The target is V-type proton ATPase subunit H.

Target sequence: MDIRGAVDAAVPTNIIAAKAAEVRANLVNWQSYLQSQMISAEDCEFIKKFEVANSEEKQIILTKEGHQCAKTFLNLMAHISKEQTVQYILTLIDDTLQVMSEMMVEDIL

Starting antibody Fv, numbered sequentially along each chain: VH: EVQLVQSGAEVKKPGSSVKVSCKASGGTFDDYEYSWVRQAPGQGLEWMGGINFDVETLNYAQKFQGRVTITADESTSTAYMELSSLRSEDTAVYYCARADYSSDDDPPSWGQGTLVTVSS VL: NFMLTQPHSVSESPGKTVTISCTRSSGSISSYQVYWYQQRPGSAPTTVIYRNSDRPSGVPDRFSGSIDSSSNSASLTISGLKTEDEADYYCQSGGGSDGNRVFGGGTKLTVL

Predicted starting complex, target first:
């Protein structure tokens, strides 16, 4: 493991480093967003299913519900301003891009 | 008992501002969303805006954007709504309401209302 | 943005059942939770239904809330009507534009 490379590539301020640690420690309570009427029931249902799915399950979800996936991420990013939650959503988007890349490789092979 | 106590009635001239307070008791102030809703005489309820500490939002209805300011003082457990450039059609009862959306047993509760009369 | 449309008034006799509708003009009624408020003359509103169908403590079980996706509406049903139920009733929901909350126009319930 190359700890020095990770530190060099991301030289965050103390505030940024503390926020990254908080994102990992603070799970998003999607039910609170639903009940506060900030997200729709459809988006809430999708994100709760997607975030717990493993890579193979995510591939299946993306094949069947790709439109809903894109819609949910766009809606969440458009309406949510809490930094920890936005950062969490960005990690899920990154996971999605990784899964899509794997799907493209599998299709070739 | 009463969980939201609002400031008293006010009489204002057109063009002035009003700031209504809403003192909360019970629960942790930051667990709640605080909303402001008004009701003109003989009319229905109209949402003005709200502040939510859990999801960290401050939203205003488009109709009031630029005239309404919602603030809070956590040390006194008090939410505020200020409406500027008052007109006669702003005559209404102004309510605060709060809800803890993380709790199953805490439906929205309402303050007693504050009558604001705008007359020349 | 969207509107919630309620009948202006409804009336029914004591002991009977009344249903107050709340129709959403755009977007799905089932996408955002619906709340119902009762307001007696001269009083602040009180919550009688939250989260589509949940009753606060102290609200009689003759009050019920429901959602109908096919008509894009929510309903407040009050059975066993009592004269004390005479009030204005408002539905409320969210969605549409960022953070916006919308109330229905209100329904005056008269118990004859």
């Amino acid at each position: 493991m190359d700890i020095r490379g990770a530190v060099d590539a991301a030289v965050p301020t103390n505030i940024i480093a503390a926020k990254a640690a908080e994102v990992r420690a603070n799970l998003v309570n999607w039910q609170s967003y639903l009940q506060s009427q900030m997200i729709s029931a459809e988006d809430c249902e999708f994100i709760k299913k997607f975030e717990v799915a493993n890579s193979e399950e995510k591939q299946i979800i993306l094949t069947k519900e790709g439109h809903q996936c894109a819609k949910t991420f766009l809606n969440l990013m458009a309406h949510i301003s809490k930094e920890q939650t936005v950062q969490y959503i960005l990690t899920l988007i990154d996971d999605t891009l990784q899964v899509m890349s794997e799907m493209m490789v599998e299709d070739i092979l | 008992e009463v969980q939201l106590v609002q400031s008293g009635a006010e009489v204002k001239k057109p063009g002035s501002s009003v700031k209504v307070s809403c003192k909360a008791s019970g629960g942790t102030f930051d667990d709640y969303e605080y909303s402001w809703v008004r009701q003109a005489p003989g009319q229905g309820l109209e949402w003005m805006g709200g502040i939510n500490f859990d999801v960290e939002t401050l939203n205003y209805a488009q109709k009031f954007q630029g005239r309404v300011t919602i603030t809070a003082d956590e040390s006194t457990s008090t939410a505020y709504m200020e409406l500027s450039s008052l007109r006669s059609e702003d005559t209404a009862v102004y309510y605060c309401a709060r809800a803890d959306y993380s709790s199953d047993d805490d439906p929205p509760s309402w303050g007693q209302g504050t009558l604001v009369t705008v007359s020349s | 943005n969207f509107m919630l449309t309620q009948p202006h008034s409804v009336s029914e006799s004591p002991g009977k059942t009344v249903t107050i509708s709340c129709t959403r003009s755009s977007g799905s009624i089932s996408s955002y939770q619906v709340y119902w408020y009762q307001q007696r003359p001269g009083s602040a509103p009180t919550t009688v239904i939250y989260r589509n169908s949940d009753r606060p403590s102290g609200v009689p079980d003759r009050f019920s809330g429901s959602i109908d996706s096919s008509s894009n509406s929510a309903s407040l049903t009050i059975s066993g009507l009592k004269t004390e139920d005479e009030a204005d009733y408002y539905c409320q929901s969210g969605g549409g534009s960022d953070g916006n909350r919308v109330f229905g126009g209100g329904t005056k319930l008269t118990v004859l």

All structures and binding effects described here are computed, not measured.

## Variant 1: VL Gly99

The first mutation puts leucine in place of VL Gly99, a CDR-L3 residue with no steady target contact. Applied to this binder, it is predicted to be beneficial for binding.

Leu99 rests against target Met38 and His79, probably covering surface that glycine, with no side chain, cannot reach. This variant becomes the working design.

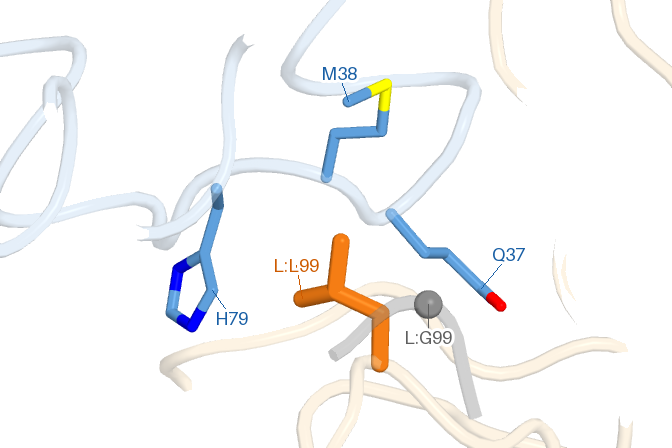
Leucine in place of VL Gly99 near target Gln37, Met38 and His79, with the old residue gray, the new one orange and the target blue. Only one of the repeated predictions is pictured each time, with dashes for its possible hydrogen bonds; a bond that most other predictions lack is treated as absent in the text.

## Variant 2: VL Tyr32 and Arg101

Next come asparagine in place of VL Tyr32 (CDR-L1) and phenylalanine in place of VL Arg101 (CDR-L3). The tyrosine lies against target Gln37, Ile39 and Ser40. The arginine hydrogen-bonds to the target's Ser36 backbone and to Gln37, which it also leans on.

Our model suggests that the pair severely hinders recognition of the target. No reliable bound arrangement emerges, so there are no new contacts to read, and this variant alone cannot divide the blame. The working design stays as it is.

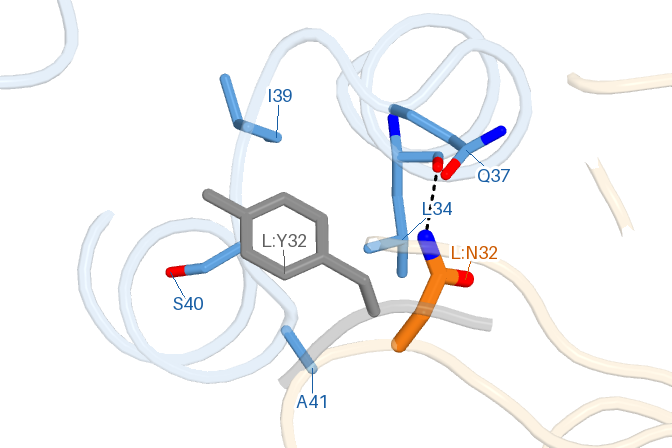
Asparagine in place of VL Tyr32, with target Leu34, Gln37, Ile39, Ser40 and Ala41.

## Variant 3: VL Tyr32 alone

This time asparagine in place of VL Tyr32 is the only mutation, removing the ring that covers target Gln37, Ile39 and Ser40. Here the mutation sharply lowers predicted binding.

Again the antibody cannot be placed with confidence, so this change is enough to do the damage. A short amide probably cannot replace the ring's broad contact with the target loop. Tyr32 stays.

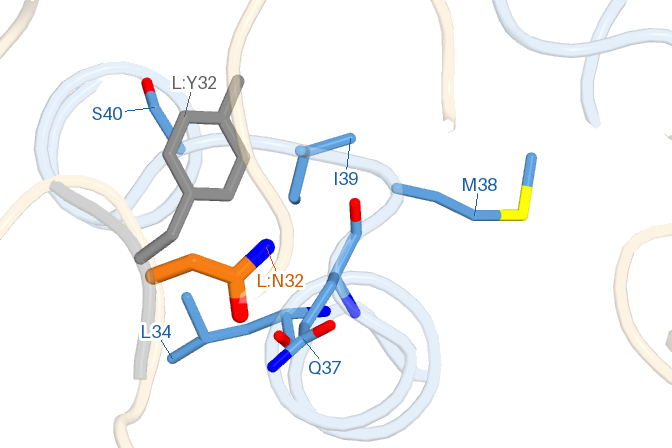
Asparagine in place of VL Tyr32, overlaid on the earlier design's pose beside target Leu34 and Gln37 through Ser40.

## Variant 4: VH Ser103 and VL Gln33

This variant has threonine in place of VH Ser103 (CDR-H3) and tyrosine in place of VL Gln33 (CDR-L1). The serine only grazes target Gln35, while the glutamine sits against it and makes a backbone hydrogen bond to target Gln37. Together, the mutations are predicted to benefit binding.

VL Tyr33 hydrogen-bonds to target Gln31 and lies along Leu34 and Gln35. VH Thr103 makes no steady contact here, though nearby VH Tyr101 gains a backbone hydrogen bond to target Gln35. The tyrosine's reach is a plausible explanation, but this comparison does not isolate it. Both mutations are carried forward.

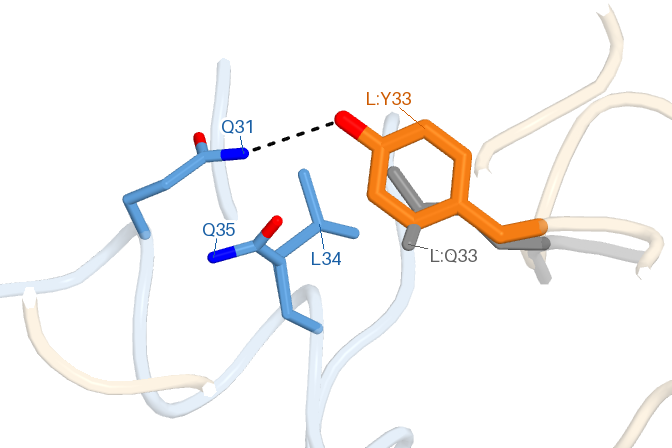
Tyrosine in place of VL Gln33, with target Gln31, Leu34 and Gln35.

## Variant 5: VL Tyr33 and Arg101

Arginine goes in place of VL Tyr33, which contacts target Gln31, Leu34 and Gln35, and proline in place of VL Arg101, the partner of target Ser36 and Gln37. Our model suggests that this combination hinders recognition.

Arg33 still reaches target Gln31 and Leu34 but no longer packs against Gln35, and Pro101 makes no lasting contact. VH Tyr101 and VL Arg51 also lose hydrogen bonds to target Gln35, although VH Asp54 gains a salt bridge with target Lys82. Losing the aromatic ring could matter, as could proline's inability to donate hydrogen bonds. Neither mutation is kept.

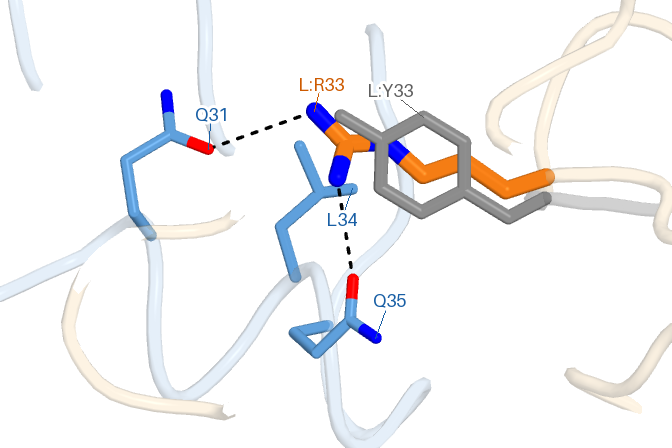
Arginine in place of VL Tyr33, with target Gln31, Leu34 and Gln35.

## Variant 6: VH Tyr101 and VL Arg101

Phenylalanine in place of VH Tyr101 (CDR-H3) is paired with lysine in place of VL Arg101. The tyrosine packs against target Gln35 and Ser36, with backbone hydrogen bonds to Ser32 and Gln35, while the arginine holds target Ser36 and Gln37. Here the pair raises predicted binding.

Phe101 keeps the packing and the bond to target Gln35, suggesting that the hydroxyl is dispensable. Lys101 keeps the bond to the target's Ser36 backbone but lets go of Gln37, and VL Arg51 loses its hydrogen bond to target Gln35. These contacts do not explain the gain. Both mutations join the working design.

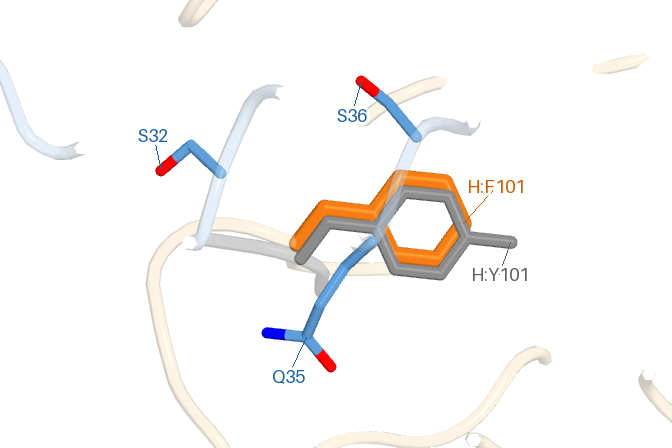
Phenylalanine in place of VH Tyr101, with target Ser32, Gln35 and Ser36.

## Variant 7: VL Tyr33 and Gly94

Phenylalanine in place of VL Tyr33 removes the hydroxyl that bonds to target Gln31. With it comes lysine in place of VL Gly94, a CDR-L3 residue that just brushes target Gln37. Applied to this binder, the pair is predicted to be detrimental to binding.

Phe33 keeps its packing but loses that bond. Lys94 settles against target Gln37, while VL Lys101 loses its bond to target Ser36. Either loss may outweigh the new hydrogen bonds from VL Arg51 to target Gln35 and from VL Ser97 to target His79. The working design is unchanged.

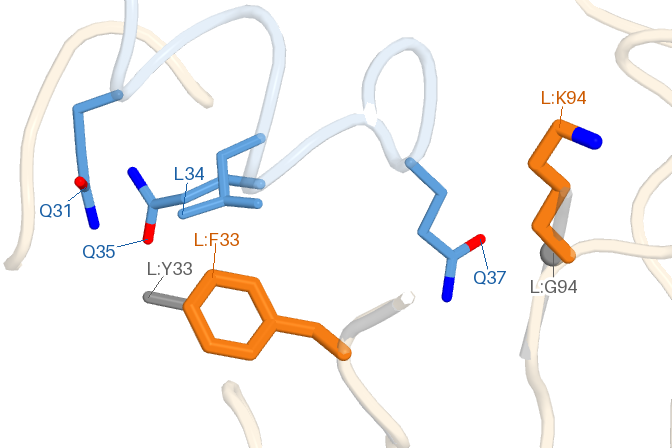
Phenylalanine in place of VL Tyr33 and lysine in place of VL Gly94, with target Gln31, Leu34, Gln35 and Gln37.

## Variant 8: VH Val55

In CDR-H2, leucine goes in place of VH Val55, which touches the target's Tyr33 and Met38. Our model suggests that this mutation enhances recognition.

Leu55 keeps both contacts and extends to target Ser32. VH Asp54 trades its hydrogen bond to that serine for a salt bridge with target Lys82, and VH Glu33 gains a hydrogen bond to target Ser36. The longer side chain probably fills this largely nonpolar patch better, and it is carried forward.

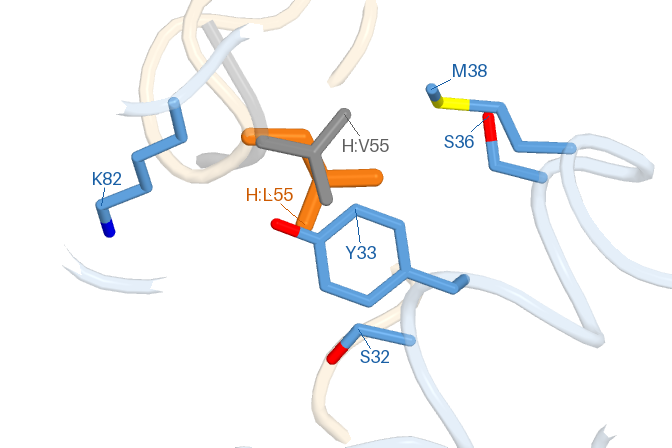
Leucine in place of VH Val55, with target Ser32, Tyr33, Ser36, Met38 and Lys82.

## Variant 9: VL Arg51

Serine in place of VL Arg51 shortens a CDR-L2 side chain that leans on target Gln35. Here the mutation keeps predicted binding about steady.

Ser51 hydrogen-bonds to that glutamine, while VH Phe101 and Thr103 lose their backbone bonds to it. The changes may roughly cancel, and the working design retains arginine.

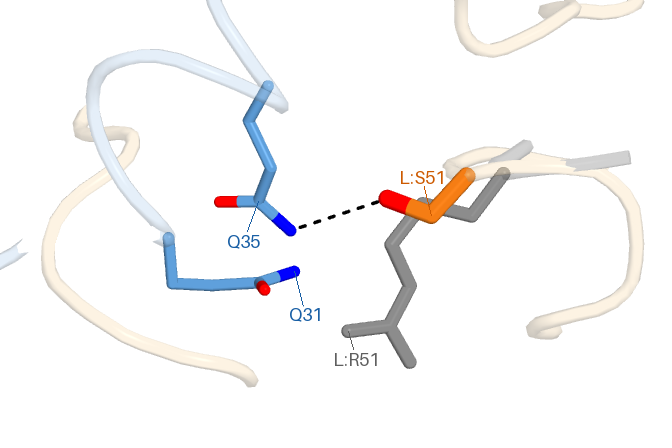
Serine in place of VL Arg51, with target Gln31 and Gln35.

## Variant 10: VH Ser102 and VL Tyr32

This variant combines leucine in place of VH Ser102 (CDR-H3) with aspartate in place of VL Tyr32. The serine has a backbone hydrogen bond to target Asn29, and the tyrosine covers target Gln37, Ile39 and Ser40. The combination is predicted to be highly detrimental to binding.

Both new residues only skim those partners. VH Leu55, VH Phe101 and VL Ser31 also lose contacts with target Met38, Ser36 and Glu42, respectively. Given variant 3, the missing ring is a likely cause, though the leucine may contribute. Both mutations are dropped.

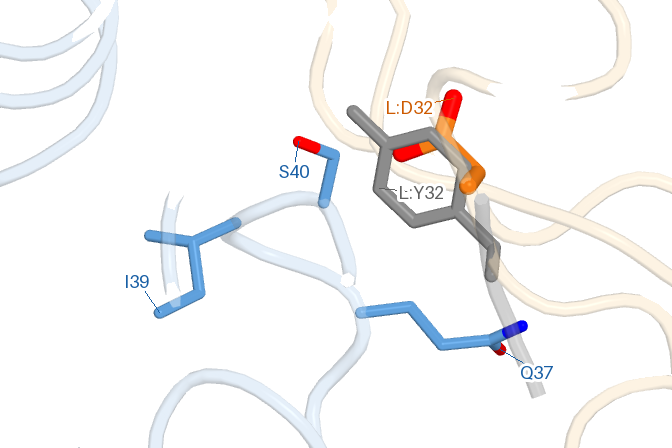
Aspartate in place of VL Tyr32, with target Gln37, Ile39 and Ser40.

## Variant 11: VL Ser31

Asparagine goes in place of VL Ser31, a CDR-L1 residue that hydrogen-bonds to target Glu42 and pairs backbone to backbone with target Ala41. Our model suggests that the mutation has little effect on recognition.

Asn31 preserves the pairing, bonds to the target's Glu42 backbone and touches Ser40. A main-chain interaction can survive a side-chain swap, which may explain the tolerance. Serine stays.

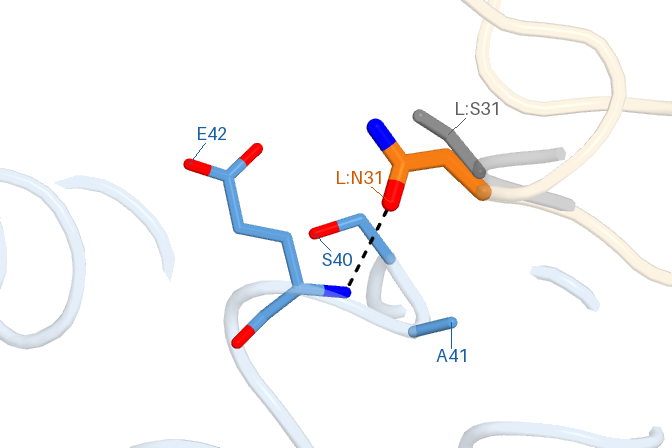
Asparagine in place of VL Ser31, with target Ser40, Ala41 and Glu42.

## Variant 12: VL Tyr33 alone

Glutamine in place of VL Tyr33 restores the starting residue where the tyrosine bonds to target Gln31 and lies along Leu34 and Gln35. Here the reversal lowers predicted binding.

Glutamine keeps that packing and the backbone bond to target Gln37 but misses Gln31. VH Glu56, VH Ser102 and VL Tyr35 each lose a contact too. This single change shows the tyrosine's own contribution, probably a rigid ring holding its hydroxyl within reach of target Gln31. The working design keeps it.

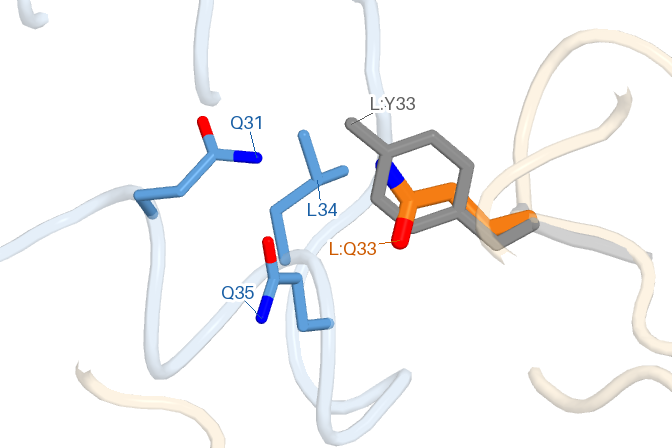
Glutamine in place of VL Tyr33, with target Gln31, Leu34 and Gln35.

## Variant 13: VH Glu56

Aspartate goes in place of VH Glu56 (CDR-H2), which makes a backbone hydrogen bond to target Ser81 and rests on Lys82. Applied to this binder, the mutation is predicted to be roughly neutral for binding.

Asp56 keeps both contacts and the negative charge, so the extra length seems unimportant. Glutamate remains in the working design.

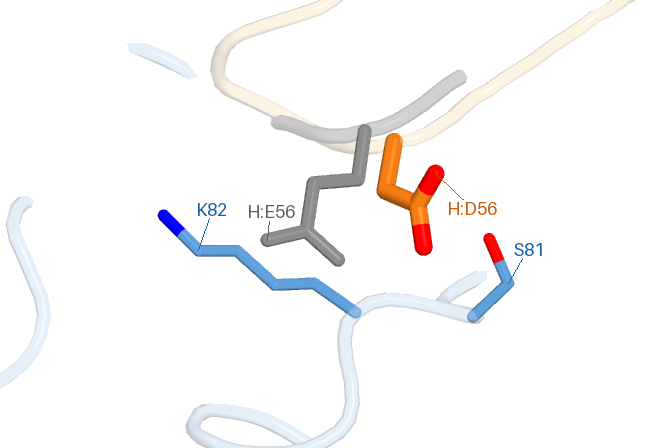
Aspartate in place of VH Glu56, with target Ser81 and Lys82.

## Variant 14: VL Tyr35

Leucine goes in place of VL Tyr35, a CDR-L1 residue that hydrogen-bonds to the target's Gln35 backbone and presses against Gln37. Our model suggests that recognition is essentially unaffected.

Leu35 hardly reaches target Gln37, and VH residues 101 to 103 lose backbone hydrogen bonds, although VH Phe101 gains contact with target Ser32. The contacts do not explain why this costs so little. The mutation is not adopted.

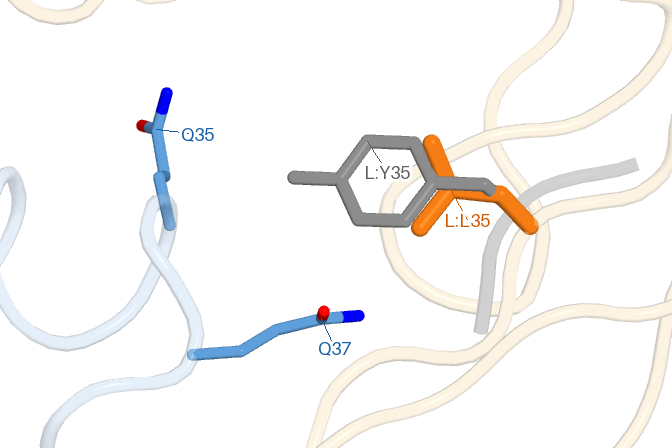
Leucine in place of VL Tyr35, with target Gln35 and Gln37.

## The resulting design

Variant 8 is the best overall, with a confidently modelled interface and far better predicted binding than the start. Its VH carries Leu55, Phe101 and Thr103, and its VL carries Tyr33, Leu99 and Lys101.

Final sequence: VH: EVQLVQSGAEVKKPGSSVKVSCKASGGTFDDYEYSWVRQAPGQGLEWMGGINFDLETLNYAQKFQGRVTITADESTSTAYMELSSLRSEDTAVYYCARADFSTDDDPPSWGQGTLVTVSS VL: NFMLTQPHSVSESPGKTVTISCTRSSGSISSYYVYWYQQRPGSAPTTVIYRNSDRPSGVPDRFSGSIDSSSNSASLTISGLKTEDEADYYCQSGGGSDLNKVFGGGTKLTVL

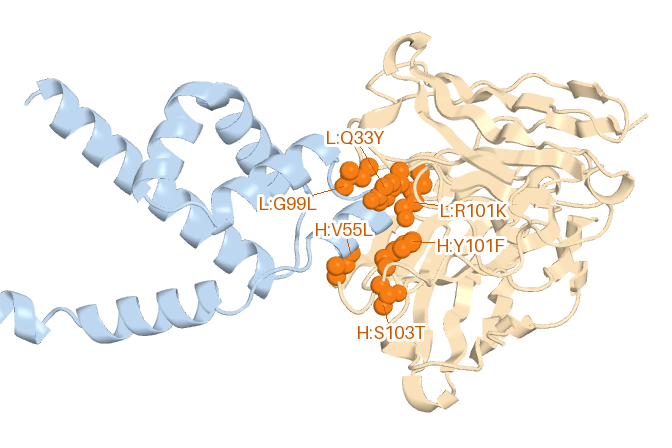
The whole final complex, with the target pale blue, the binder pale orange and the side chains that differ from the start as orange spheres.

## What this target wants

The predictions favor aromatic cover along the target's stretch from Gln31 to Ser40. VL Tyr32, over target Gln37, Ile39 and Ser40, is the most sensitive position tested. VL position 33 does best with tyrosine, which offers both packing and a hydrogen bond to target Gln31. Around target Met38, leucines at VH 55 and VL 99 each improve predicted binding on their own.

Phenylalanine at VH 101, against target Gln35 and Ser36, and lysine at VL 101, donating a hydrogen bond to the Ser36 backbone, are favored as a pair. VL positions 31, 35 and 51 and VH position 56 each tolerate the one substitution tried.

The predictions argue against short polar residues at VL 32 and against giving up tyrosine at VL 33. Proline or phenylalanine at VL 101, lysine at VL 94 and leucine at VH 102 appear only in unfavorable pairs, so their individual effects remain unknown.